A glutamate on one of the target's strands marks this site, a negative charge beside a patch of nonpolar side chains. The target is a DUF35 domain-containing protein from Actinomycetes, possibly a single domain of it, and the binder is a nanobody. All structures and binding outcomes here are computed predictions, not measurements.

Target: MQFRVDTDGMTFIVGGIRGVMDFETKVQVLDKSSGVPLFDVDVMAVLTGERPEQLTVRVVGQPSGIEIGTRVRFRDLSARTWEMGDRHGVSFKASRVEPWTAGRSSGDGKAA

Starting nanobody: QVQLQESGGGLVQPGGSLRLSCAASGSIFDISDMGWYRQVPGKERELVATIVGGIIRIFADSARGRFTISRGNAKNTVYLQMNNLKPEDTAVYYCWSRRRGPTSPSTWGQGTQVTVSS

Co-folded model of the target and the binder:
Amino acid sequence: MQFRVDTDGMTFIVGGIRGVMDFETKVQVLDKSSGVPLFDVDVMAVLTGERPEQLTVRVVGQPSGIEIGTRVRFRDLSARTWEMGDRHGVSFKASRVEPWTAGRSSGDGKAA
Amino acid sequence: QVQLQESGGGLVQPGGSLRLSCAASGSIFDISDMGWYRQVPGKERELVATIVGGIIRIFADSARGRFTISRGNAKNTVYLQMNNLKPEDTAVYYCWSRRRGPTSPSTWGQGTQVTVSS
């Protein structure tokens, strides 16, 4: 089940970008609906006054215009809960990651 | 060992508000996630809201816009402010937590009843 993620006041800084690879075959995993490769983006999530937290966000397609240290924003950031026996966790996904720029946080200034 | 104690449940009229509290005690220094699930009899327990890693807030669609979640820094306490309550919010509300680590087990409170009825 998908859940919305509240990002108000948060900063995301890229710590790594890597292709999602199949364990067995070592081939990059593709998004089933689009056929486009999946990538995991490791970020440091920062909220003033709190301890920074590392999280990984899975995105569709190779991120562009970002590198380690880039401040970014995620489009359609969501969470899924998972359960395995008596253990529970949360995984994150987004449709896209892009550089964060002032003046774009309230809307897309580059329509397309 | 971690123990979770809920409080703040009760009977409220539609449109009313309640604030749930959950206090963690015991070996609490490595709690990373805290939040709230709810269960209606005959249904599976469902997420209402949670704070992941102390900073990332996640809400079920049914809760967004009406509920807020916050964490008390000094006491390892989590709060659920529930506004504009509806009869479909009637459930047992469970505090939930897990420790830091890749596959840490969950800890659950015993639950507090919330009833929304005229």
């Amino acid at each position: 089940m998908q859940f919305r993620v509240d990002t108000d006041g948060m900063t995301f800084i890229v710590g790594g970008i890597r292709g999602v690879m199949d364990f067995e075959t070592k081939v990059q995993v593709l998004d089933k609906s689009s056929g486009v490769p999946l990538f995991d983006v490791d970020v440091m999530a920062v909220l003033t006054g709190e301890r920074p937290e590392q999280l990984t966000v899975r995105v569709v397609g190779q991120p562009s215009g970002i590198e380690i240290g880039t401040r970014v924003r995620f489009r359609d950031l969501s969470a899924r809960t998972w359960e395995m026996g008596d253990r529970h966790g949360v995984s994150f996904k987004a449709s896209r990651v892009e550089p964060w720029t002032a003046g774009r946080s309230s809307g897309d200034g580059k329509a397309a | 060992q971690v123990q979770l104690q809920e409080s703040g449940g009760g009977l409220v009229q539609p449109g009313g508000s309640l604030r749930l509290s959950c206090a963690a005690s015991g070996s609490i220094f490595d709690i990373s996630d805290m939040g709230w699930y709810r269960q209606v009899p005959g249904k599976e327990r469902e997420l209402v809201a949670t704070i992941v890693g102390g900073i990332i807030r996640i809400f079920a669609d049914s809760a967004r816009g009406r509920f807020t979640i916050s964490r008390g820094n000094a006491k390892n306490t989590v709060y659920l402010q529930m506004n504009n309550l509806k009869p479909e919010d009637t459930a047992v509300y469970y505090c939930w937590s897990r420790r830091r680590g890749p596959t840490s087990p969950s800890t659950w409170g015993q639950g507090t009843q919330v009833t929304v009825s005229s």

Numbering is sequential along each chain and follows no antibody scheme. Initially, the nanobody's CDR2 covers the nonpolar patch, while CDR3 reaches that glutamate, Glu53, and the target's His88. Each design is built on and compared with the reference, the best sequence so far.

## Design 1

I58Y, in CDR2, is predicted to destabilize the complex greatly. Binder Ile58 rests against the target's Val5, Ala79 and Val90, whereas the tyrosine variant cannot be placed reliably. A large ring with a hydroxyl probably fits poorly among these small nonpolar groups.

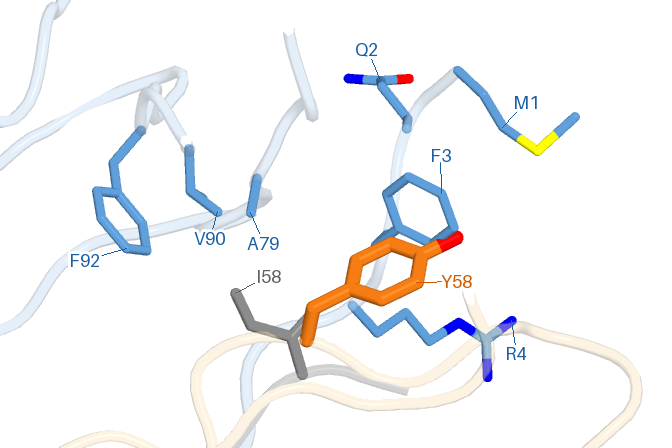
I58Y laid onto the earlier pose near target Phe3, Ala79 and Val90, with the old side chain gray, the new one orange and target residues blue. Only one of the repeated predictions is pictured each time, with dashes for its possible hydrogen bonds; the discussion ignores those that don't recur across predictions.

## Design 2

V52I, in CDR2, leaves predicted binding about the same. Both side chains lie against target Val90 and Phe92, so the extra carbon finds no new partner, despite small contact shifts elsewhere. Valine stays.

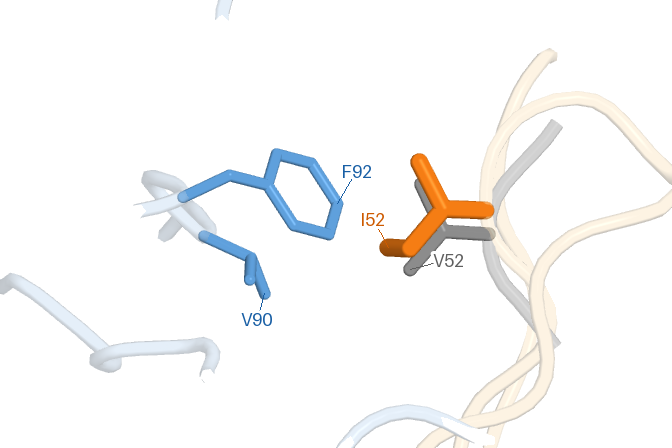
V52I beside target Val90 and Phe92.

## Design 3

I55T, in CDR2, is predicted to weaken binding. Binder Ile55 nestles among the target's Met10, Ala45, Leu47, Glu50 and Glu53. With threonine the binding mode is uncertain, but a hydroxyl plausibly suits this partly greasy surface less than a hydrocarbon does.

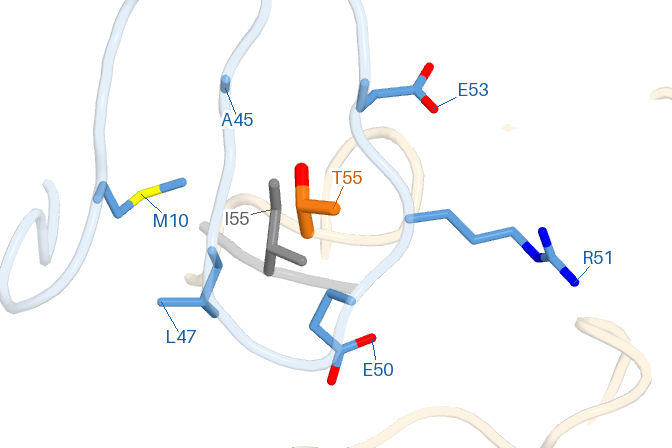
I55T among target Met10, Ala45, Leu47 and Glu53.

## Design 4

With G54S, in CDR2, predicted stability hardly moves. The glycine has no consistent partner, while serine hydrogen-bonds to target Glu53 through both backbone and side chain. Such bonds may only replace those made with water, and the substitution is not kept.

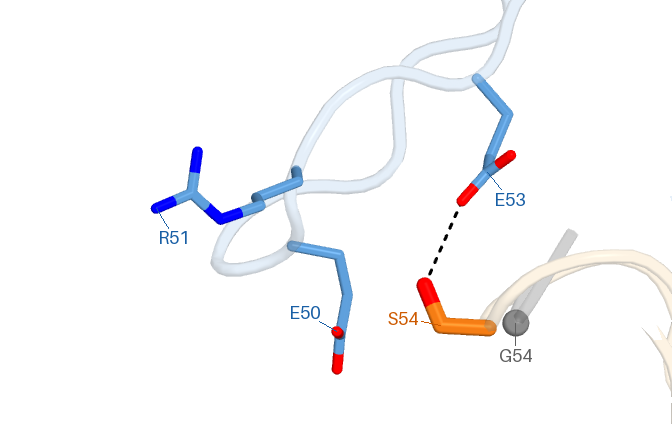
G54S near target Glu50, Arg51 and Glu53.

## Design 5

Together, G54L, I56G and R100I are predicted to destabilize the complex. They add bulk at CDR2 position 54, remove the Ile56 side chain that meets target Met10, Leu55 and Phe92, and eliminate the salt bridge from CDR3 Arg100 to target Glu53. No dependable pose emerges, and the blame cannot be divided.

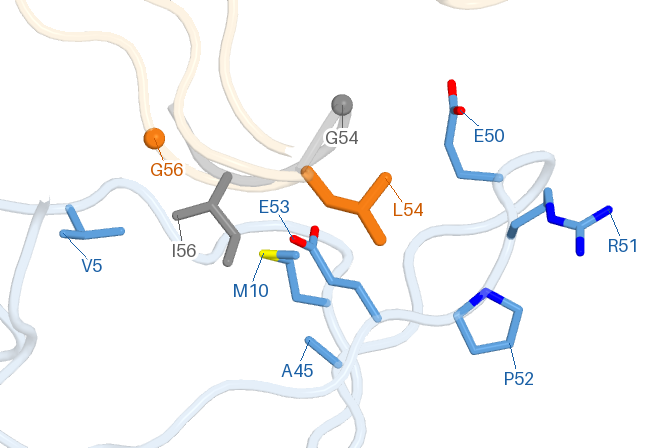
G54L and I56G near target Val5, Met10 and Glu53.

## Design 6

G53D, in CDR2, is predicted to weaken binding sharply. The binder's glycine only grazes target Glu53. The aspartate variant has no settled placement, but repulsion between neighboring carboxylates is a likely cause.

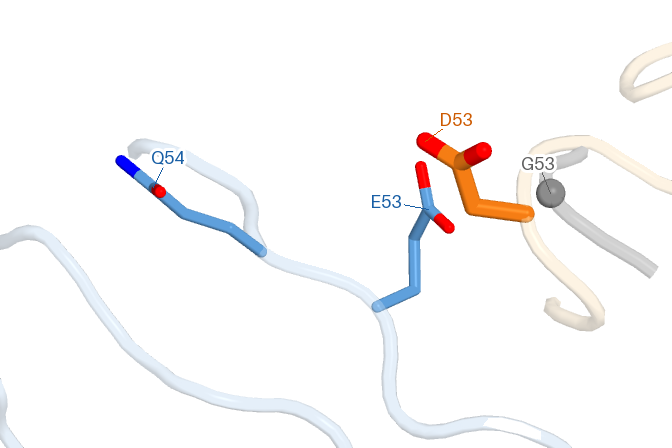
G53D laid onto the earlier pose beside target Glu53 and Gln54.

## Design 7

The substitution I58T is predicted to destabilize the complex, and its pose is unresolved. Threonine keeps isoleucine's branching but offers target Val5, Ala79 and Val90 less hydrocarbon. Taken with tyrosine, this suggests a position that prefers a medium-sized aliphatic group.

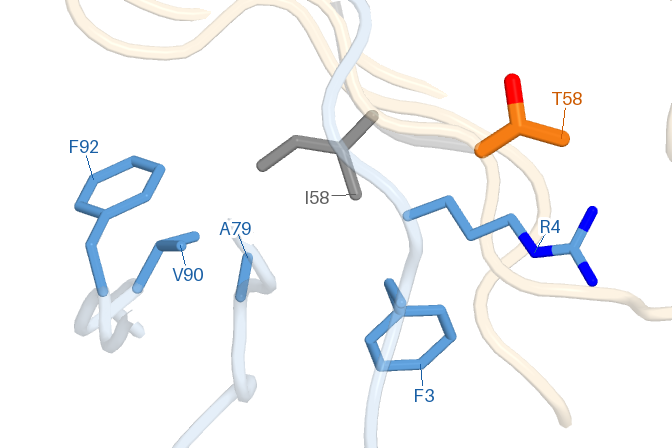
I58T laid onto the earlier pose near target Phe3, Ala79 and Val90.

## Design 8

I55A, I56L and P105Y in combination are predicted to weaken binding. Both binder isoleucines around target Met10 change, one shrinking and one branching differently, and CDR3 loses a proline that skims target Asp86 and Arg87. Poorer nonpolar packing is plausible, though the uncertain pose singles out no substitution.

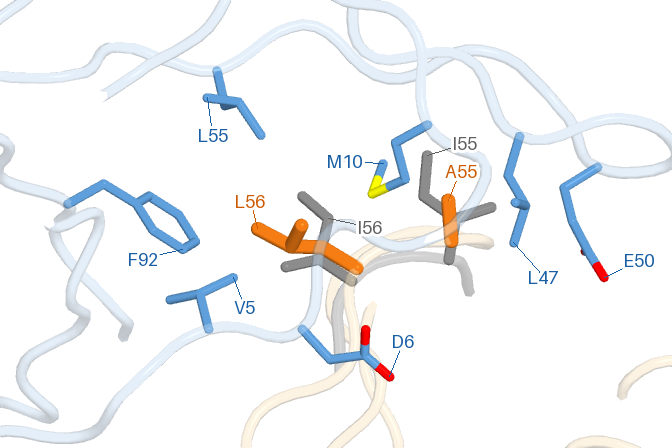
I55A and I56L near target Met10, Leu47, Leu55 and Phe92.

## Design 9

F59Y, in CDR2, makes no appreciable difference to predicted binding. Phenylalanine brushes target Phe3, Arg4 and Asp6, and tyrosine brushes only Phe3. The hydroxyl gains no bond to the target, and phenylalanine stays.

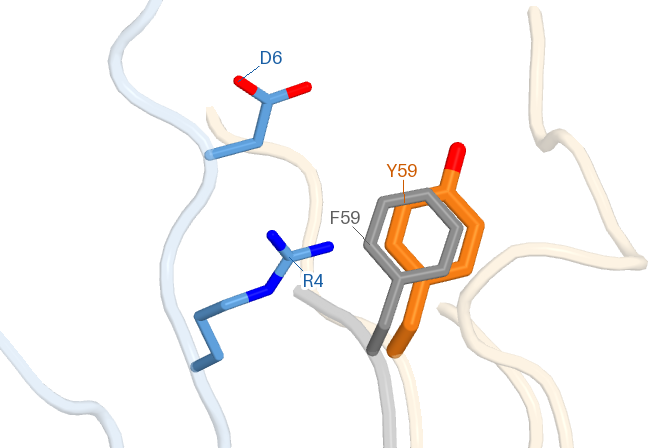
F59Y near target Arg4 and Asp6.

## Design 10

R98K, in CDR3, leaves the complex about as stable in the prediction. Arginine hydrogen-bonds to the backbone of target His88, while lysine leans on His88 and Gly89. Either long, basic side chain seems acceptable, and arginine is retained.

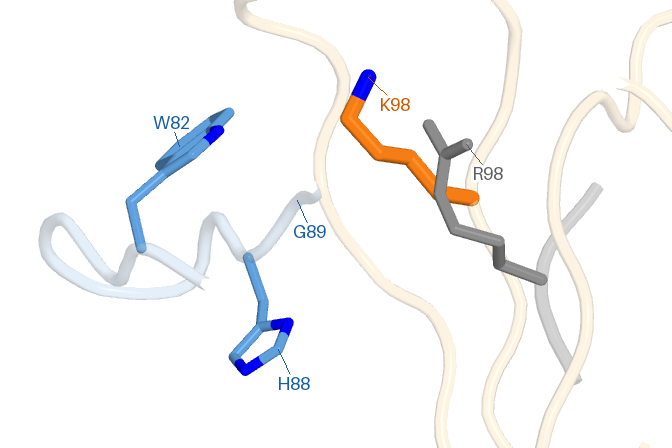
R98K beside target His88 and Gly89.

## Design 11

Combining G53E, I58F and R100K is predicted to destabilize the complex severely. The variant, which cannot be positioned with confidence, brings an acid near target Glu53, puts a ring where binder Ile58 sat, and alters the salt-bridging residue. The first two echo G53D and I58Y, but their separate effects are unknown.

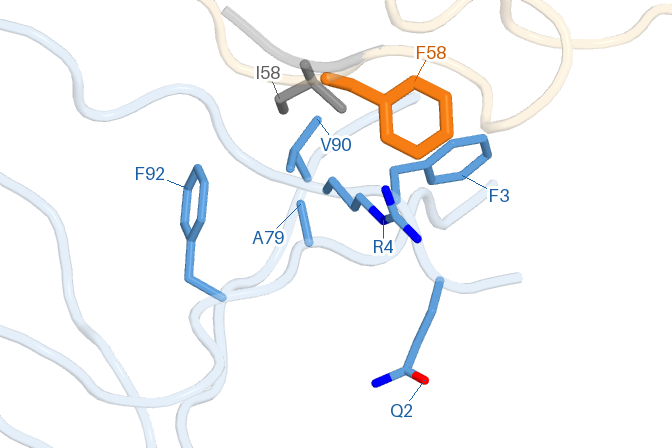
I58F laid onto the earlier pose near target Phe3, Ala79 and Val90.

## Design 12

G53N, I55L and F59Y together leave predicted binding essentially unchanged. Binder Asn53 hydrogen-bonds to the backbone of target Gln54, leucine keeps all of isoleucine's partners, and tyrosine remains peripheral. Asparagine resembles aspartate in size, so its tolerance here suggests that charge was the trouble with G53D. None is carried forward.

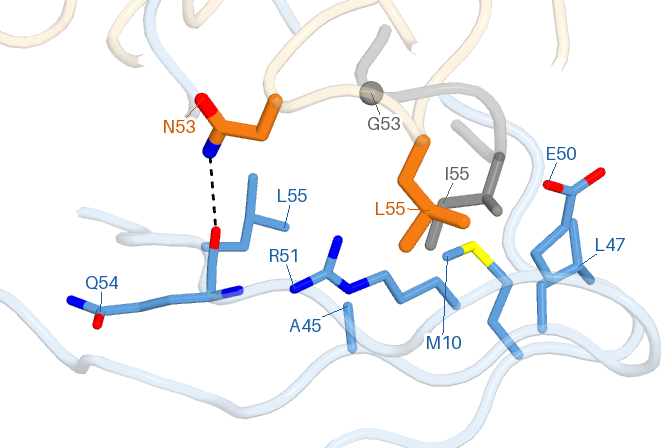
G53N and I55L near target Met10, Leu47 and Gln54.

## Design 13

S104D, in CDR3, is predicted to stabilize the complex greatly, and it becomes the reference. Serine lightly touches target Arg87 and His88, and aspartate only His88, so local contacts do not explain the gain.

Elsewhere, binder Ile55 gains a backbone hydrogen bond to target Glu53, and binder Arg57 engages target Asp6 more closely. Meanwhile binder Ile58 leaves target Val90, and binder Trp96 and Arg98 lose contacts with target His88. The nanobody may be seated slightly differently.

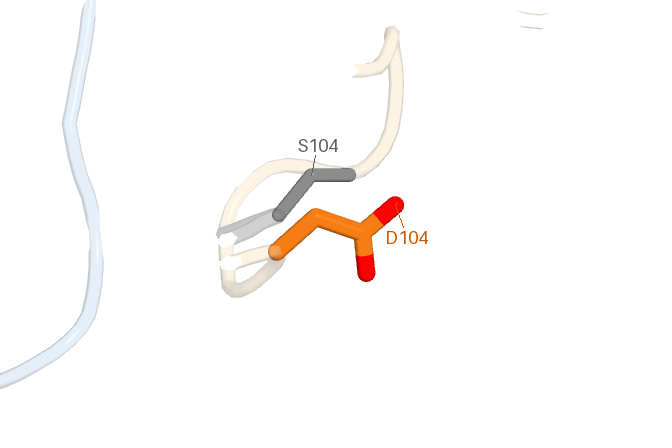
S104D, with the old binder laid onto the new pose and no target residue close enough to draw.

## Design 14

G53Y is predicted to strengthen binding, and it joins S104D in the reference. Where glycine scarcely reached target Glu53, the ring lies against Glu53, Leu55 and Phe92, probably covering more surface without adding negative charge. Binder Ile56 also reaches target Val5 and binder Arg100 pairs with target Glu53, although a few neighboring CDR2 contacts lapse.

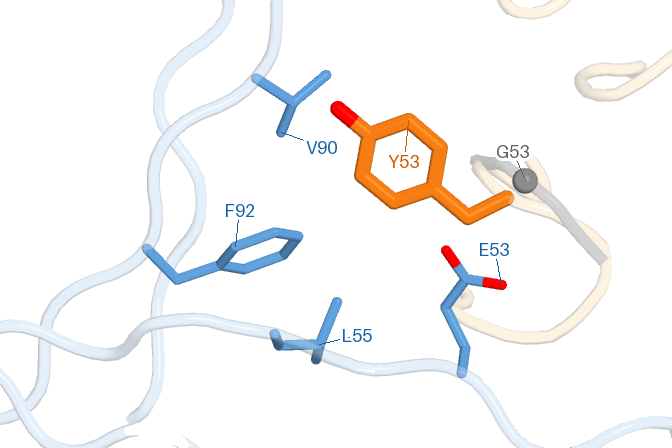
G53Y against target Glu53, Leu55 and Phe92.

## Design 15

After I55V, predicted binding stays roughly level. Valine keeps target Leu47, Glu50 and Glu53 but loses Met10 and Ala45, perhaps offset by framework Lys75 reaching target Gly49 and Glu50. Valine and threonine are similarly shaped, which hints that polarity hurt I55T, though the references differ. Isoleucine stays.

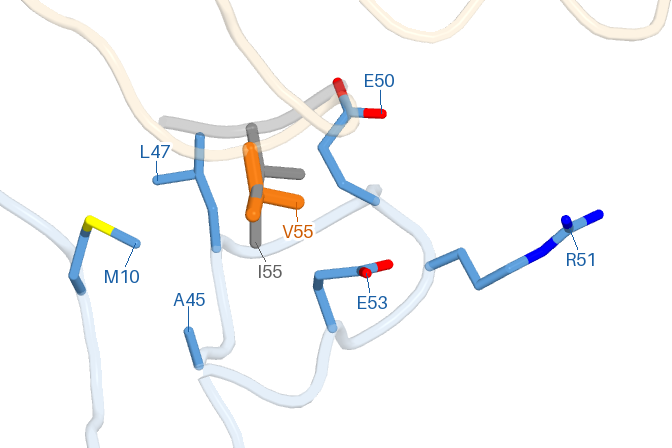
I55V among target Met10, Ala45, Leu47 and Glu50.

## Design 16

F29L, Y53R and D104S together are predicted to strengthen binding, and all are kept. CDR1 position 29 has no lasting target contact either way. Binder Arg53 exchanges the ring's packing for a hydrogen bond to the backbone of target Gln54, and its charge may complement target Glu53, although no salt bridge appears.

The restored Ser104 keeps the backbone hydrogen bond that aspartate makes to target His88 in the reference, and adds one from its side chain. Binder Arg100 comes near the like-charged target Arg51. No substitution can be credited alone.

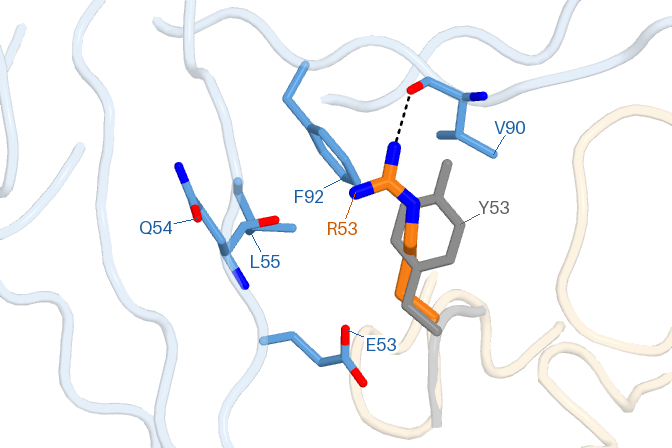
Y53R near target Glu53, Gln54 and Leu55.

## What the target wants

Design 16 is the best overall, with a confidently modelled interface and far stronger predicted binding than the start, from which it differs only by F29L and G53R.

Final nanobody: QVQLQESGGGLVQPGGSLRLSCAASGSILDISDMGWYRQVPGKERELVATIVRGIIRIFADSARGRFTISRGNAKNTVYLQMNNLKPEDTAVYYCWSRRRGPTSPSTWGQGTQVTVSS

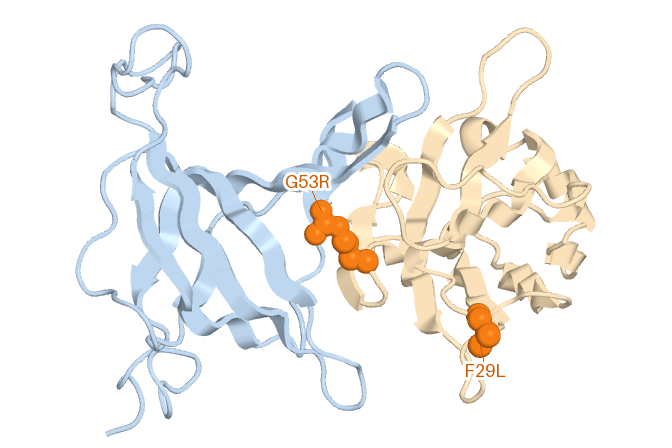
The final complex, with the target pale blue, the binder pale orange and the side chains that differ from the start as orange spheres.

The predictions favor an aliphatic CDR2 core. Binder Ile55 and Ile56 cover the patch around target Met10, Leu55 and Phe92, with leucine or valine tolerated at 55. Binder position 58, which ends up against target Phe3, does best as isoleucine among the residues tried. Binder position 53 has room for tyrosine or arginine.

Around this core, the final model pairs binder bases with target acids: Arg57 with Asp6, Lys75 with Glu50, Arg98 with Glu83 and Arg100 with Glu53, though none is shown to be essential. Binder Arg57 and Phe59 bond backbone to backbone with target Asp6 and Arg4, and CDR3 hydrogen-bonds to target His88. Aspartate at binder position 104 helps on the starting sequence, but the best design does without it.

The predictions argue against acids at binder position 53, threonine at 55 or 58, and aromatic rings at 58.